# Mutating a minibinder against a putative Se/S carrier protein

The target is a putative Se/S carrier protein-like domain-containing protein from Eubacteriales, or possibly one domain of it.

Target sequence: MKNYILFPSYNEGLRLSSLLNEEGIKHTIAPTPRQLSTCCGMSIIYKDEDEDKIKKIVEDYKIGVIGFYTV

Starting minibinder, 88 residues: MNLLNLSVKEAKEYFDQIFEYFEEMMEDDGFDEEEFEDFFFEIARELMGDGMNDEDFKEIMEFLKKKFDDLGIDSAPFMKELLKLRKQ

Co-folded model of the target and the binder:
């Protein structure tokens, strides 16, 4: 089971990754799982414990995301 | 937004995260090398495709070659494809 963030574009995904790096939040840039995606092929994998922090960053910086998914 | 005008350090950080995924997925029975290659080159086009000087490009190429070498993967096909980014 892994936690994914999906994005409408690579630009939005890289924007979030940059902010997570600045905050010292560990994450992985990965291909979007086939079962989840008709969108851009990039996703971010993150730890359960960081979800609330990441959602606040997304809200504060108005990062375009499709959603948060666990598969 | 100018996220695509990254410093060499920033580009290396993104690639580190991609290779962390790659290392994890190499142990997976369902790992698709072709899917990873397509994903890698899509990201490389975003990170290295425009606005990067030759010196920085070469530095990132050497960094990537080392990452592949550390995993025991032949880097030559990847380096050949990355050089095509400079043929605009």
């Amino acid at each position: 089971m892994k936690n994914y963030i999906l994005f409408p574009s690579y630009n939005e995904g890289l924007r979030l990754s940059s902010l997570l790096n600045e905050e010292g939040i560990k994450h992985t840039i990965a291909p979007t799982p086939r079962q989840l995606s008709t969108c851009c092929g990039m996703s971010i994998i993150y730890k359960d414990e960081d979800e609330d922090k990441i959602k606040k960053i997304v809200e504060d910086y108005k990062i375009g995301v499709i959603g948060f998914y666990t598969v | 937004m100018n996220l695509l005008n990254l410093s060499v350090k920033e580009a290396k950080e993104y690639f580190d995260q991609i290779f962390e995924y790659f290392e994890e997925m190499m142990e997976d029975d369902g790992f698709d090398e072709e899917e990873f290659e397509d994903f890698f080159f899509e990201i490389a086009r975003e990170l290295m495709g425009d606005g990067m000087n030759d010196e920085d490009f070469k530095e990132i190429m050497e960094f990537l070659k080392k990452k592949f070498d550390d995993l025991g993967i032949d880097s030559a096909p990847f380096m050949k494809e990355l050089l095509k980014l400079r043929k605009q």

The target's site combines a helix bearing Asn11, Leu14, Ser17 and Asn21 with a strand running through Thr28, Ile29, Ala30 and Pro31. Its loops contribute Tyr10, Lys26 and His27, while Lys2, Met42 and Ile45 also lie on strands. The binder meets this surface mainly with its first two helices.

Every structure and binding verdict here comes from computation, not experiment. All mutations are in the binder, and each mutant is built from and compared with the baseline, the best design so far.

## 1. L6F

The binder's Leu6 lies in a loop and has no lasting contact with the target. What does L6F do to predicted affinity?

Result: Nothing meaningful; predicted affinity holds steady, and the baseline stays. Phe6 reaches target Leu14, but this extra hydrophobic contact apparently adds little.

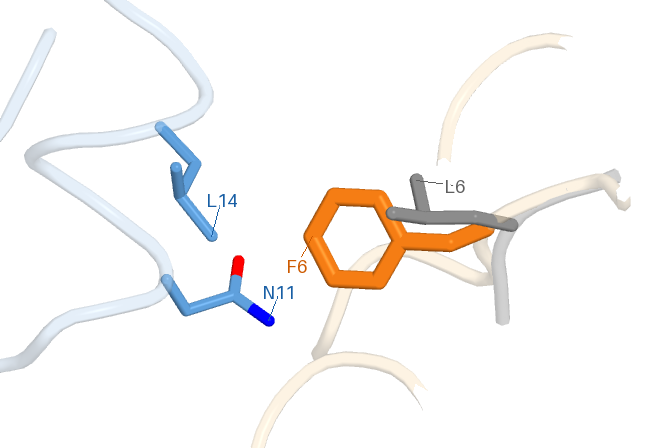
L6F near target Asn11 and Leu14, with the old binder laid onto the new pose, the old side chain gray, the new one orange and target residues blue. Each close-up shows one of several predicted models, with close polar atoms joined by dashes; the text goes by what most predictions agree on, which may be fewer bonds.

## 2. E10Q

Binder Glu10, in helix 1, has no steady partner on the target. In which direction, if any, does E10Q move modelled binding?

Result: Sharply upward in the model, and E10Q joins the baseline. Gln10 has no steady partner either. Elsewhere, binder Tyr14 gains a hydrogen bond to target Ser18, and binder Glu20 meets target Thr28. Binder Gln17 trades its bond to target Ser17 for a backbone-to-backbone bond with Ile29. Removing a negative charge may help the helix settle, though the contacts do not clearly explain so large a gain.

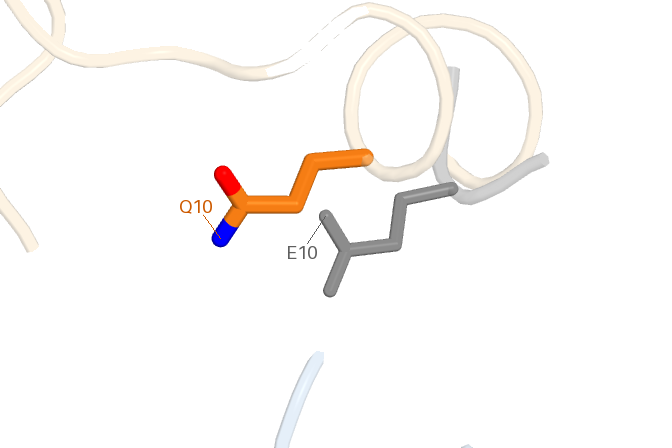
E10Q, with no target residue close enough to draw.

## 3. Q17M

Binder Gln17, in helix 1, hydrogen-bonds to target Asn21 and His27 and rests against His27 and Ile29. Is predicted binding better after Q17M, or not?

Result: It is predicted to be worse, so Gln17 stays. Met17 still touches target His27 and Ile29, but the position's hydrogen bonds vanish, including the backbone bond to Ile29. This polar patch probably needs a hydrogen-bonding partner, a role methionine fills poorly.

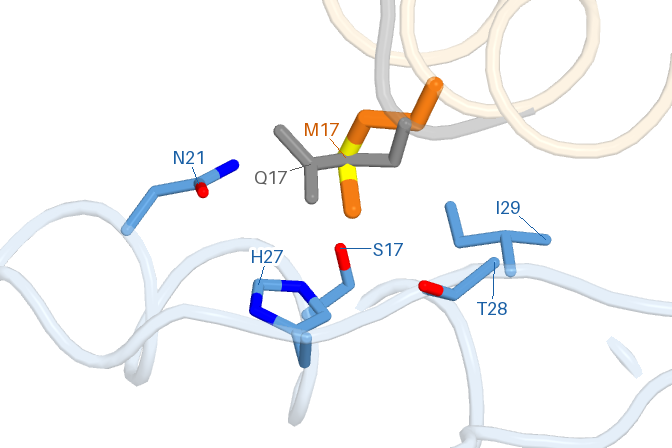
Q17M beside target Ser17, Asn21, His27, Thr28 and Ile29.

## 4. Y14I

Binder Tyr14, in helix 1, lies against target Leu14, Ser17 and Ile29, and hydrogen-bonds to Ser18 and the Leu14 backbone. Is Y14I bad news for predicted binding?

Result: No, good news: predicted binding rises, and Y14I is kept. Ile14 gives up the hydrogen bonds but still touches target Leu14 and Ile29. Binder Leu4 now reaches target Leu14 and Arg15, and binder Leu6 reaches target Ser18. The smaller hydrophobic side chain may let that loop approach.

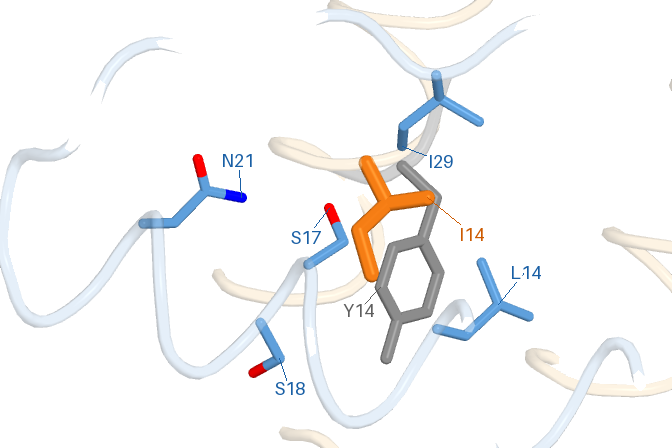
Y14I among target Leu14, Ser17, Ser18, Asn21 and Ile29.

## 5. Q17N/F39H

Binder Gln17 bonds to target Asn21 and His27, while binder Phe39, in helix 2, covers target Tyr10, Ile29, Ala30, Pro31 and Met42. If built, would Q17N/F39H be expected to beat the baseline?

Result: Most likely, yes, by the prediction, and both mutations carry forward. Asn17 hydrogen-bonds to target Ser17, Asn21 and His27 and restores the backbone bond with Ile29. His39 keeps most of phenylalanine's contacts and adds a hydrogen bond to the target's Ile29 backbone. Better polar pairing is a plausible cause, but neither mutation can be credited separately.

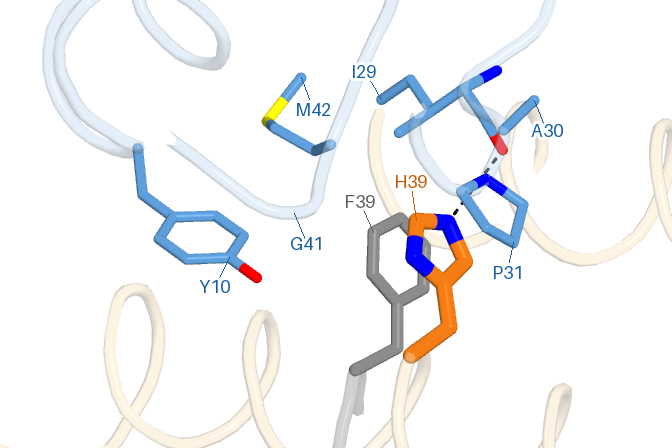
F39H with target Tyr10, Ile29, Ala30, Pro31 and Met42.

## 6. E13S/Y21T

In the binder's first helix, Glu13 touches target Asn21, and Tyr21 lies over target Ala30, Pro31 and Ile45. What does E13S/Y21T do to computed affinity?

Result: It lowers computed affinity greatly, and the pair is dropped. Ser13 only grazes target Asn21. Thr21 contacts target Thr28, Ile29 and Ala30 and bonds to the Ile29 backbone, but misses Pro31 and Ile45. Binder His39 loses its hydrogen bond, and binder Glu20 its salt bridge to target Lys26. Losing the aromatic ring may matter, though either mutation could contribute.

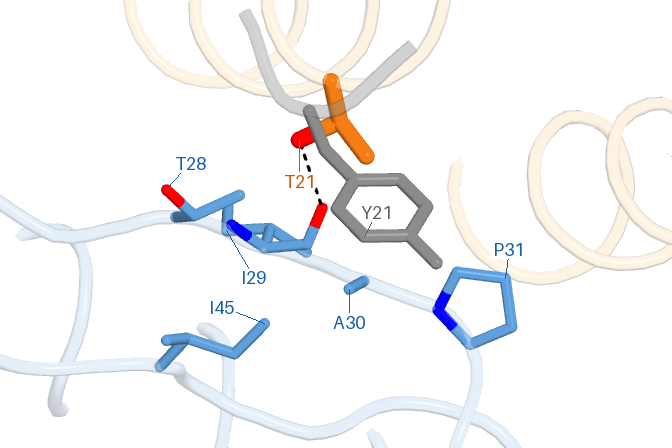
Y21T with target Thr28, Ile29, Ala30, Pro31 and Ile45.

## 7. L4Q

Binder Leu4, in the opening loop, leans on target Asn11 and Leu14. Which way, if any, does L4Q move predicted binding?

Result: Neither way in the prediction, so Leu4 stays. Gln4 touches target Tyr10 and bonds to its backbone. The pose shifts, and binder Asn17 loses its bonds to target Ser17 and Asn21. Gains and losses may roughly cancel.

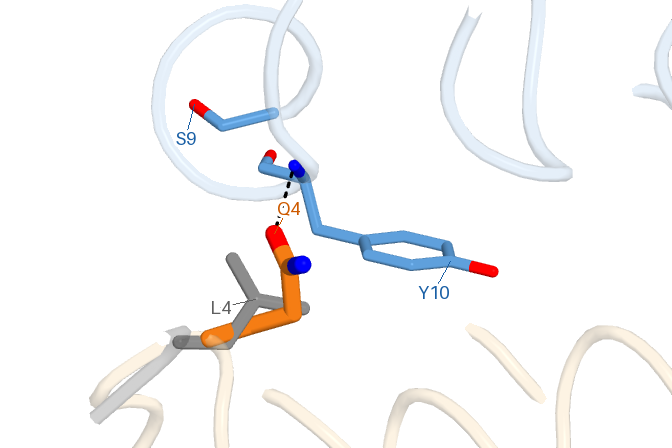
L4Q near target Ser9 and Tyr10, with the old binder overlaid on the new pose.

## 8. M1Y/I18K

The binder's loop residue Met1 brushes target Asn11, and its Ile18, in helix 1, sits against target Ile29. Is modelled binding better after M1Y/I18K, or not?

Result: Modelled binding is far worse, and neither mutation is kept. The mutant cannot be placed reliably on the target, so its contacts are unknown. A charged lysine facing hydrophobic Ile29 is a reasonable suspect, but M1Y cannot be cleared.

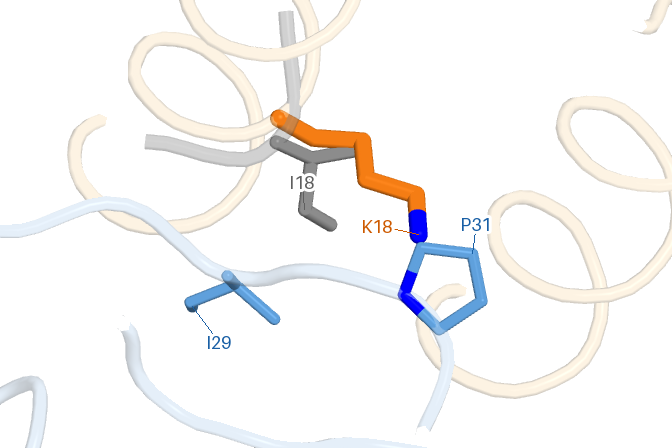
I18K near target Ile29 and Pro31, with the mutant laid onto the earlier design's pose.

## 9. Y21R

Binder Tyr21 covers the nonpolar patch of target Ala30, Pro31 and Ile45. Is Y21R bad news for predicted binding?

Result: Yes, predicted binding suffers badly, and Tyr21 stays. In a shifted pose, Arg21 touches target Thr28 and lies near the positive Lys2. Lost packing and charge repulsion probably both hurt. Threonine also gave up Pro31 and Ile45, which supports a role for the ring.

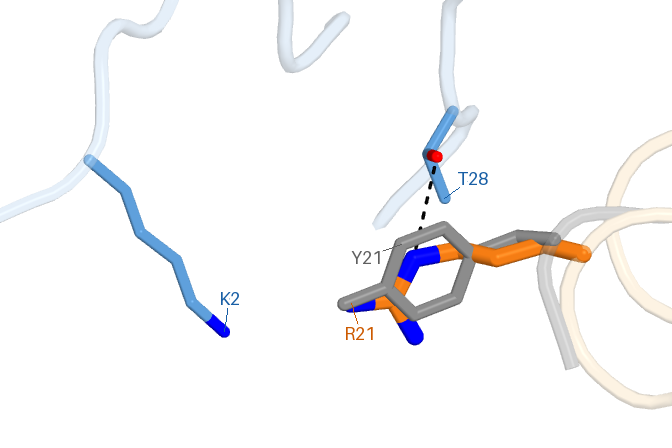
Y21R near target Lys2 and Thr28, with the old binder overlaid on the new pose.

## 10. N2L/H39W

The binder's loop residue Asn2 bonds through its backbone to target Asn11. Binder His39 bonds to the target's Ile29 backbone and touches Ile29, Ala30, Pro31 and Met42. If built, would N2L/H39W be expected to beat the baseline?

Result: Probably not; it is predicted to fall far short and is set aside. Leu2 keeps the backbone bond. Trp39 touches the same residues as histidine but bonds to the backbone of target Gly41 instead. Binder Ile14 loses target Leu14, and binder Tyr21 loses target Ile45. The bulkier ring may disturb the fit, although its effect is not isolated.

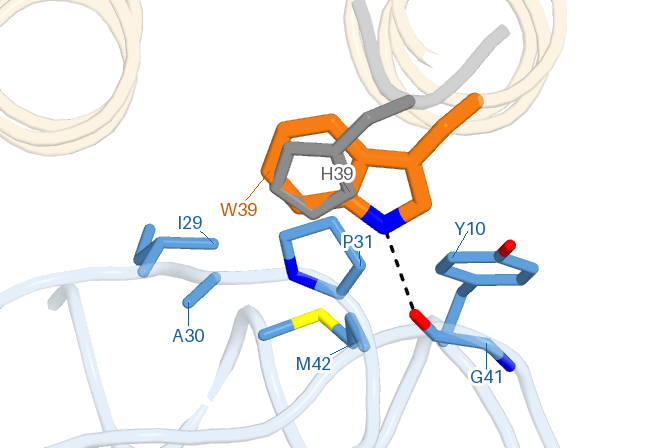
H39W with target Ile29, Ala30, Pro31, Gly41 and Met42.

## 11. M79F

Binder Met79, in helix 4, makes no regular contact with the target. What does M79F do to predicted affinity?

Result: Predicted affinity holds steady, and the baseline is unchanged. Phe79 also stays off the interface, which probably explains the tie.

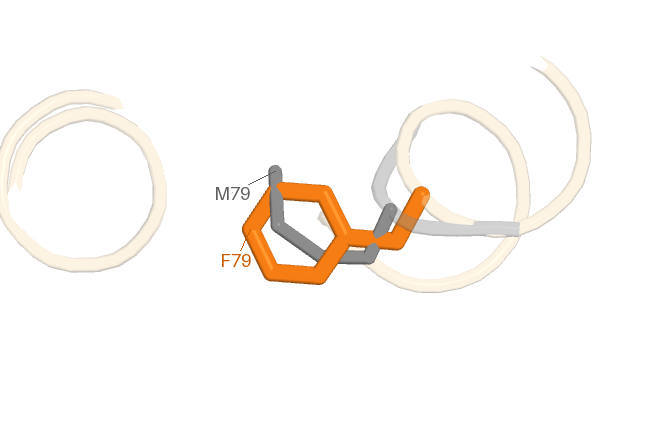
M79F, with no target residue within drawing range.

## 12. L4V/E42D

Binder Leu4 touches target Asn11 and Leu14, while binder Glu42, in helix 2, rests on target Tyr10 and hydrogen-bonds to it. In which direction, if any, does L4V/E42D move computed binding?

Result: Downward: computed binding deteriorates, and the pair is dropped. The binder docks differently, with Val4 skimming target Tyr10 and Asp42 forming a salt bridge to target Arg34. Shortening either side chain may undermine the earlier arrangement.

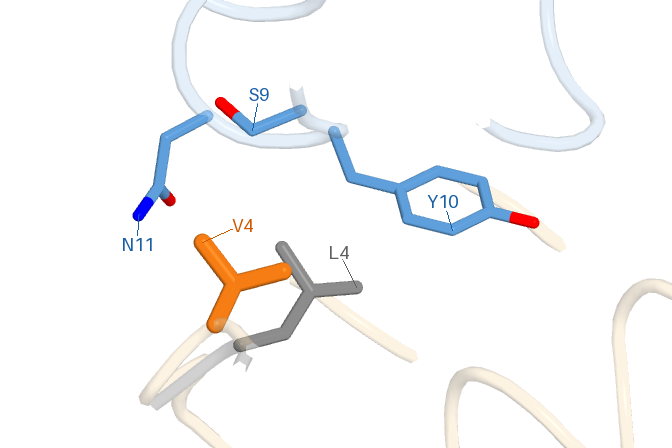
L4V near target Ser9, Tyr10 and Asn11, with the old binder overlaid on the new pose.

## 13. I18L/F22M

In the binder's first helix, Ile18 meets target Ile29 and Phe22 meets target Pro31. Is predicted binding better after I18L/F22M, or not?

Result: It is predicted to be much worse, so the baseline stands. In a different pose, Leu18 touches target Pro31 and Met22 has no lasting partner. Both replacements are hydrophobic, suggesting that shape matters at one or both positions.

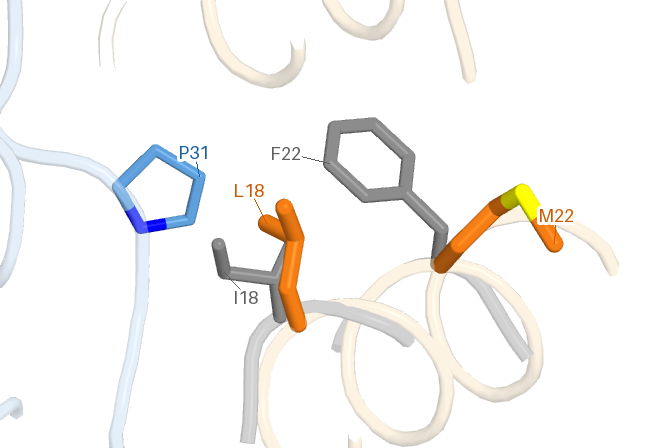
I18L/F22M near target Pro31, with the old binder overlaid on the new pose.

## 14. D50K

Binder Asp50 sits in a loop without a steady target contact. Is D50K bad news for modelled binding?

Result: No, the model gives neutral news, and Asp50 stays. Lys50 finds no partner either, so charge here seems unimportant. Binder Leu4 loses contact with target Asn11 at no evident cost.

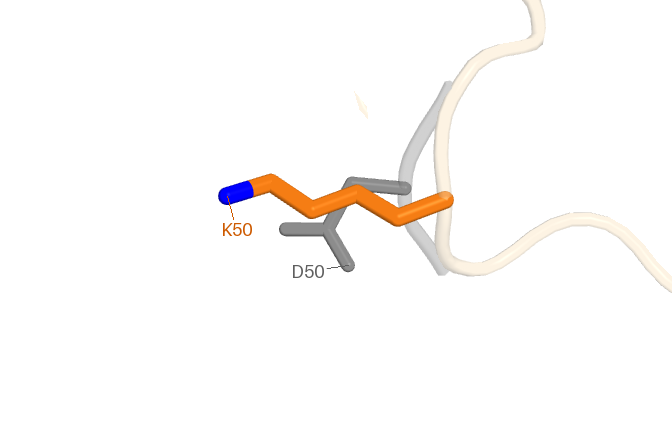
D50K, with no target residue near enough to show.

## 15. I18V/E46W

Binder Ile18 touches target Ile29, and binder Glu46, in helix 2, lies against target Tyr10 and Leu14. If built, would I18V/E46W be expected to beat the baseline?

Result: Most likely, yes; predicted binding improves, and both mutations are kept. Val18 retains target Ile29, while Trp46 spans target Tyr10, Asn11 and Leu14. Valine preserves isoleucine's branching next to the backbone, and tryptophan removes a charge from a largely nonpolar patch. Either could account for the gain.

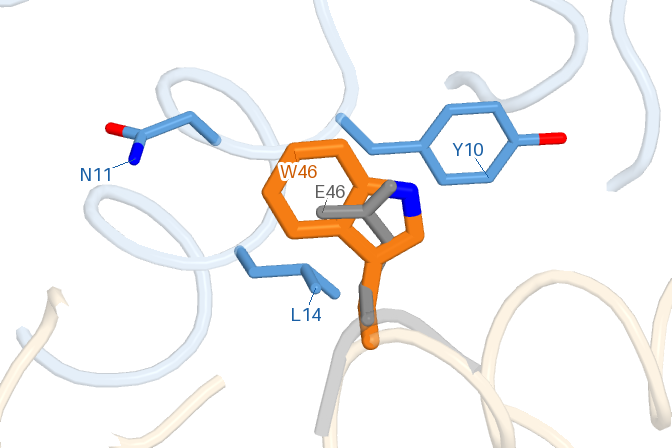
E46W against target Tyr10, Asn11 and Leu14.

## 16. N2P

In this baseline, the binder's loop residue Asn2 has no persistent target contact. What does N2P do to computed affinity?

Result: Computed affinity stays level, and Asn2 remains. Pro2 makes no steady contact, though binder Ile43 now touches target Met42. The chain's end appears to tolerate a stiffer residue.

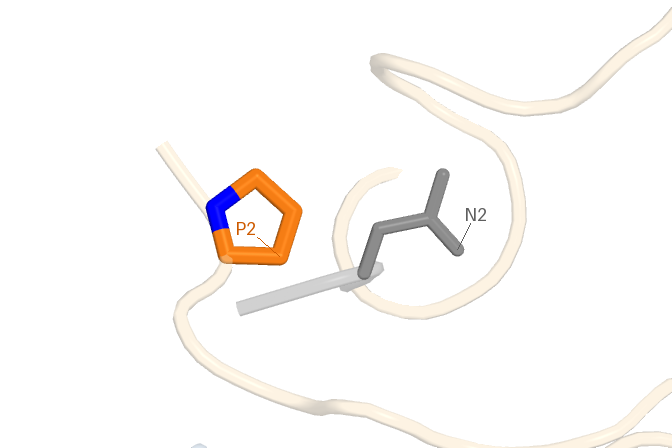
N2P, with the old binder overlaid on the new pose and no target residue close enough to draw.

## 17. W46A

Binder Trp46 covers target Tyr10, Asn11 and Leu14. Which way, if any, does W46A move predicted binding?

Result: No clear change is predicted, so Trp46 stays. Ala46 hardly reaches target Tyr10 and Leu14, while binder Ile43 picks up target Leu14 and Met42, perhaps compensating. The large ring seems dispensable, so the gain from I18V/E46W may owe more to Val18 or to removing glutamate.

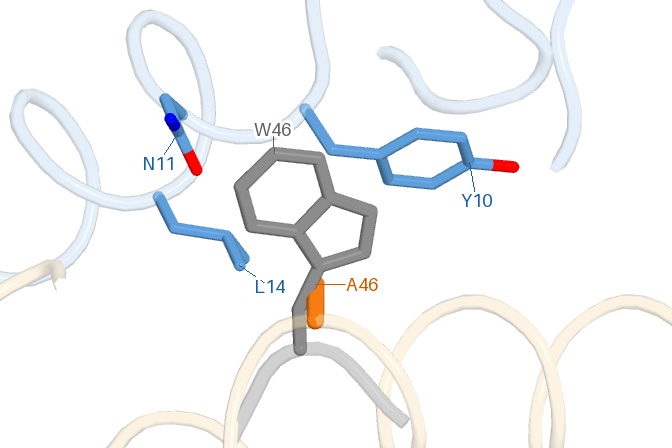
W46A beside target Tyr10, Asn11 and Leu14.

## What the target wants from a binder

The best design is mutant 15, which carries E10Q/Y14I/Q17N/I18V/F39H/E46W. It is predicted to bind far better than the start, and its interface is modelled with confidence.

Final sequence: MNLLNLSVKQAKEIFDNVFEYFEEMMEDDGFDEEEFEDHFFEIARWLMGDGMNDEDFKEIMEFLKKKFDDLGIDSAPFMKELLKLRKQ

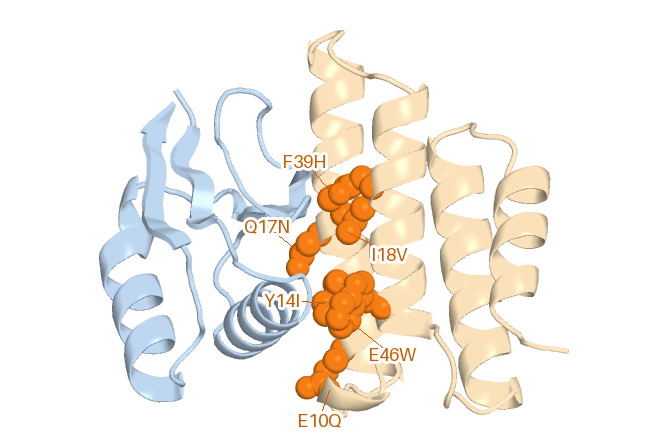
The final complex, with the target pale blue, the binder pale orange and side chains that differ from the start as orange spheres.

The predictions favor a binder whose first two helices grip the target strand around Ile29 with both hydrogen bonds and close packing. At binder position 17, they favor an amide that bonds to target Asn21 and His27. The best design pairs Asn17 with His39, whose compact polar ring bonds to the target's Ile29 backbone.

Around this center, the predictions favor branched hydrophobic residues at binder positions 14 and 18, and the Tyr21 ring over target Ala30, Pro31 and Ile45. Neutral glutamine is strongly preferred to glutamate at binder position 10, and in the final model it hydrogen-bonds to target Glu22. Binder Glu20 pairs with target Lys26, binder Phe22 touches target Pro31, and binder positions 42, 43 and 46 cover target Tyr10, though 46 need not be large.

The clearest things to avoid are methionine at binder position 17 and arginine at 21, near target Lys2. Lysine or leucine at 18, threonine at 21, methionine at 22, tryptophan at 39 and aspartate at 42 are also suspect, but each appears only alongside another mutation. The single mutations at binder positions 2, 4, 6, 50 and 79 leave predicted binding about the same.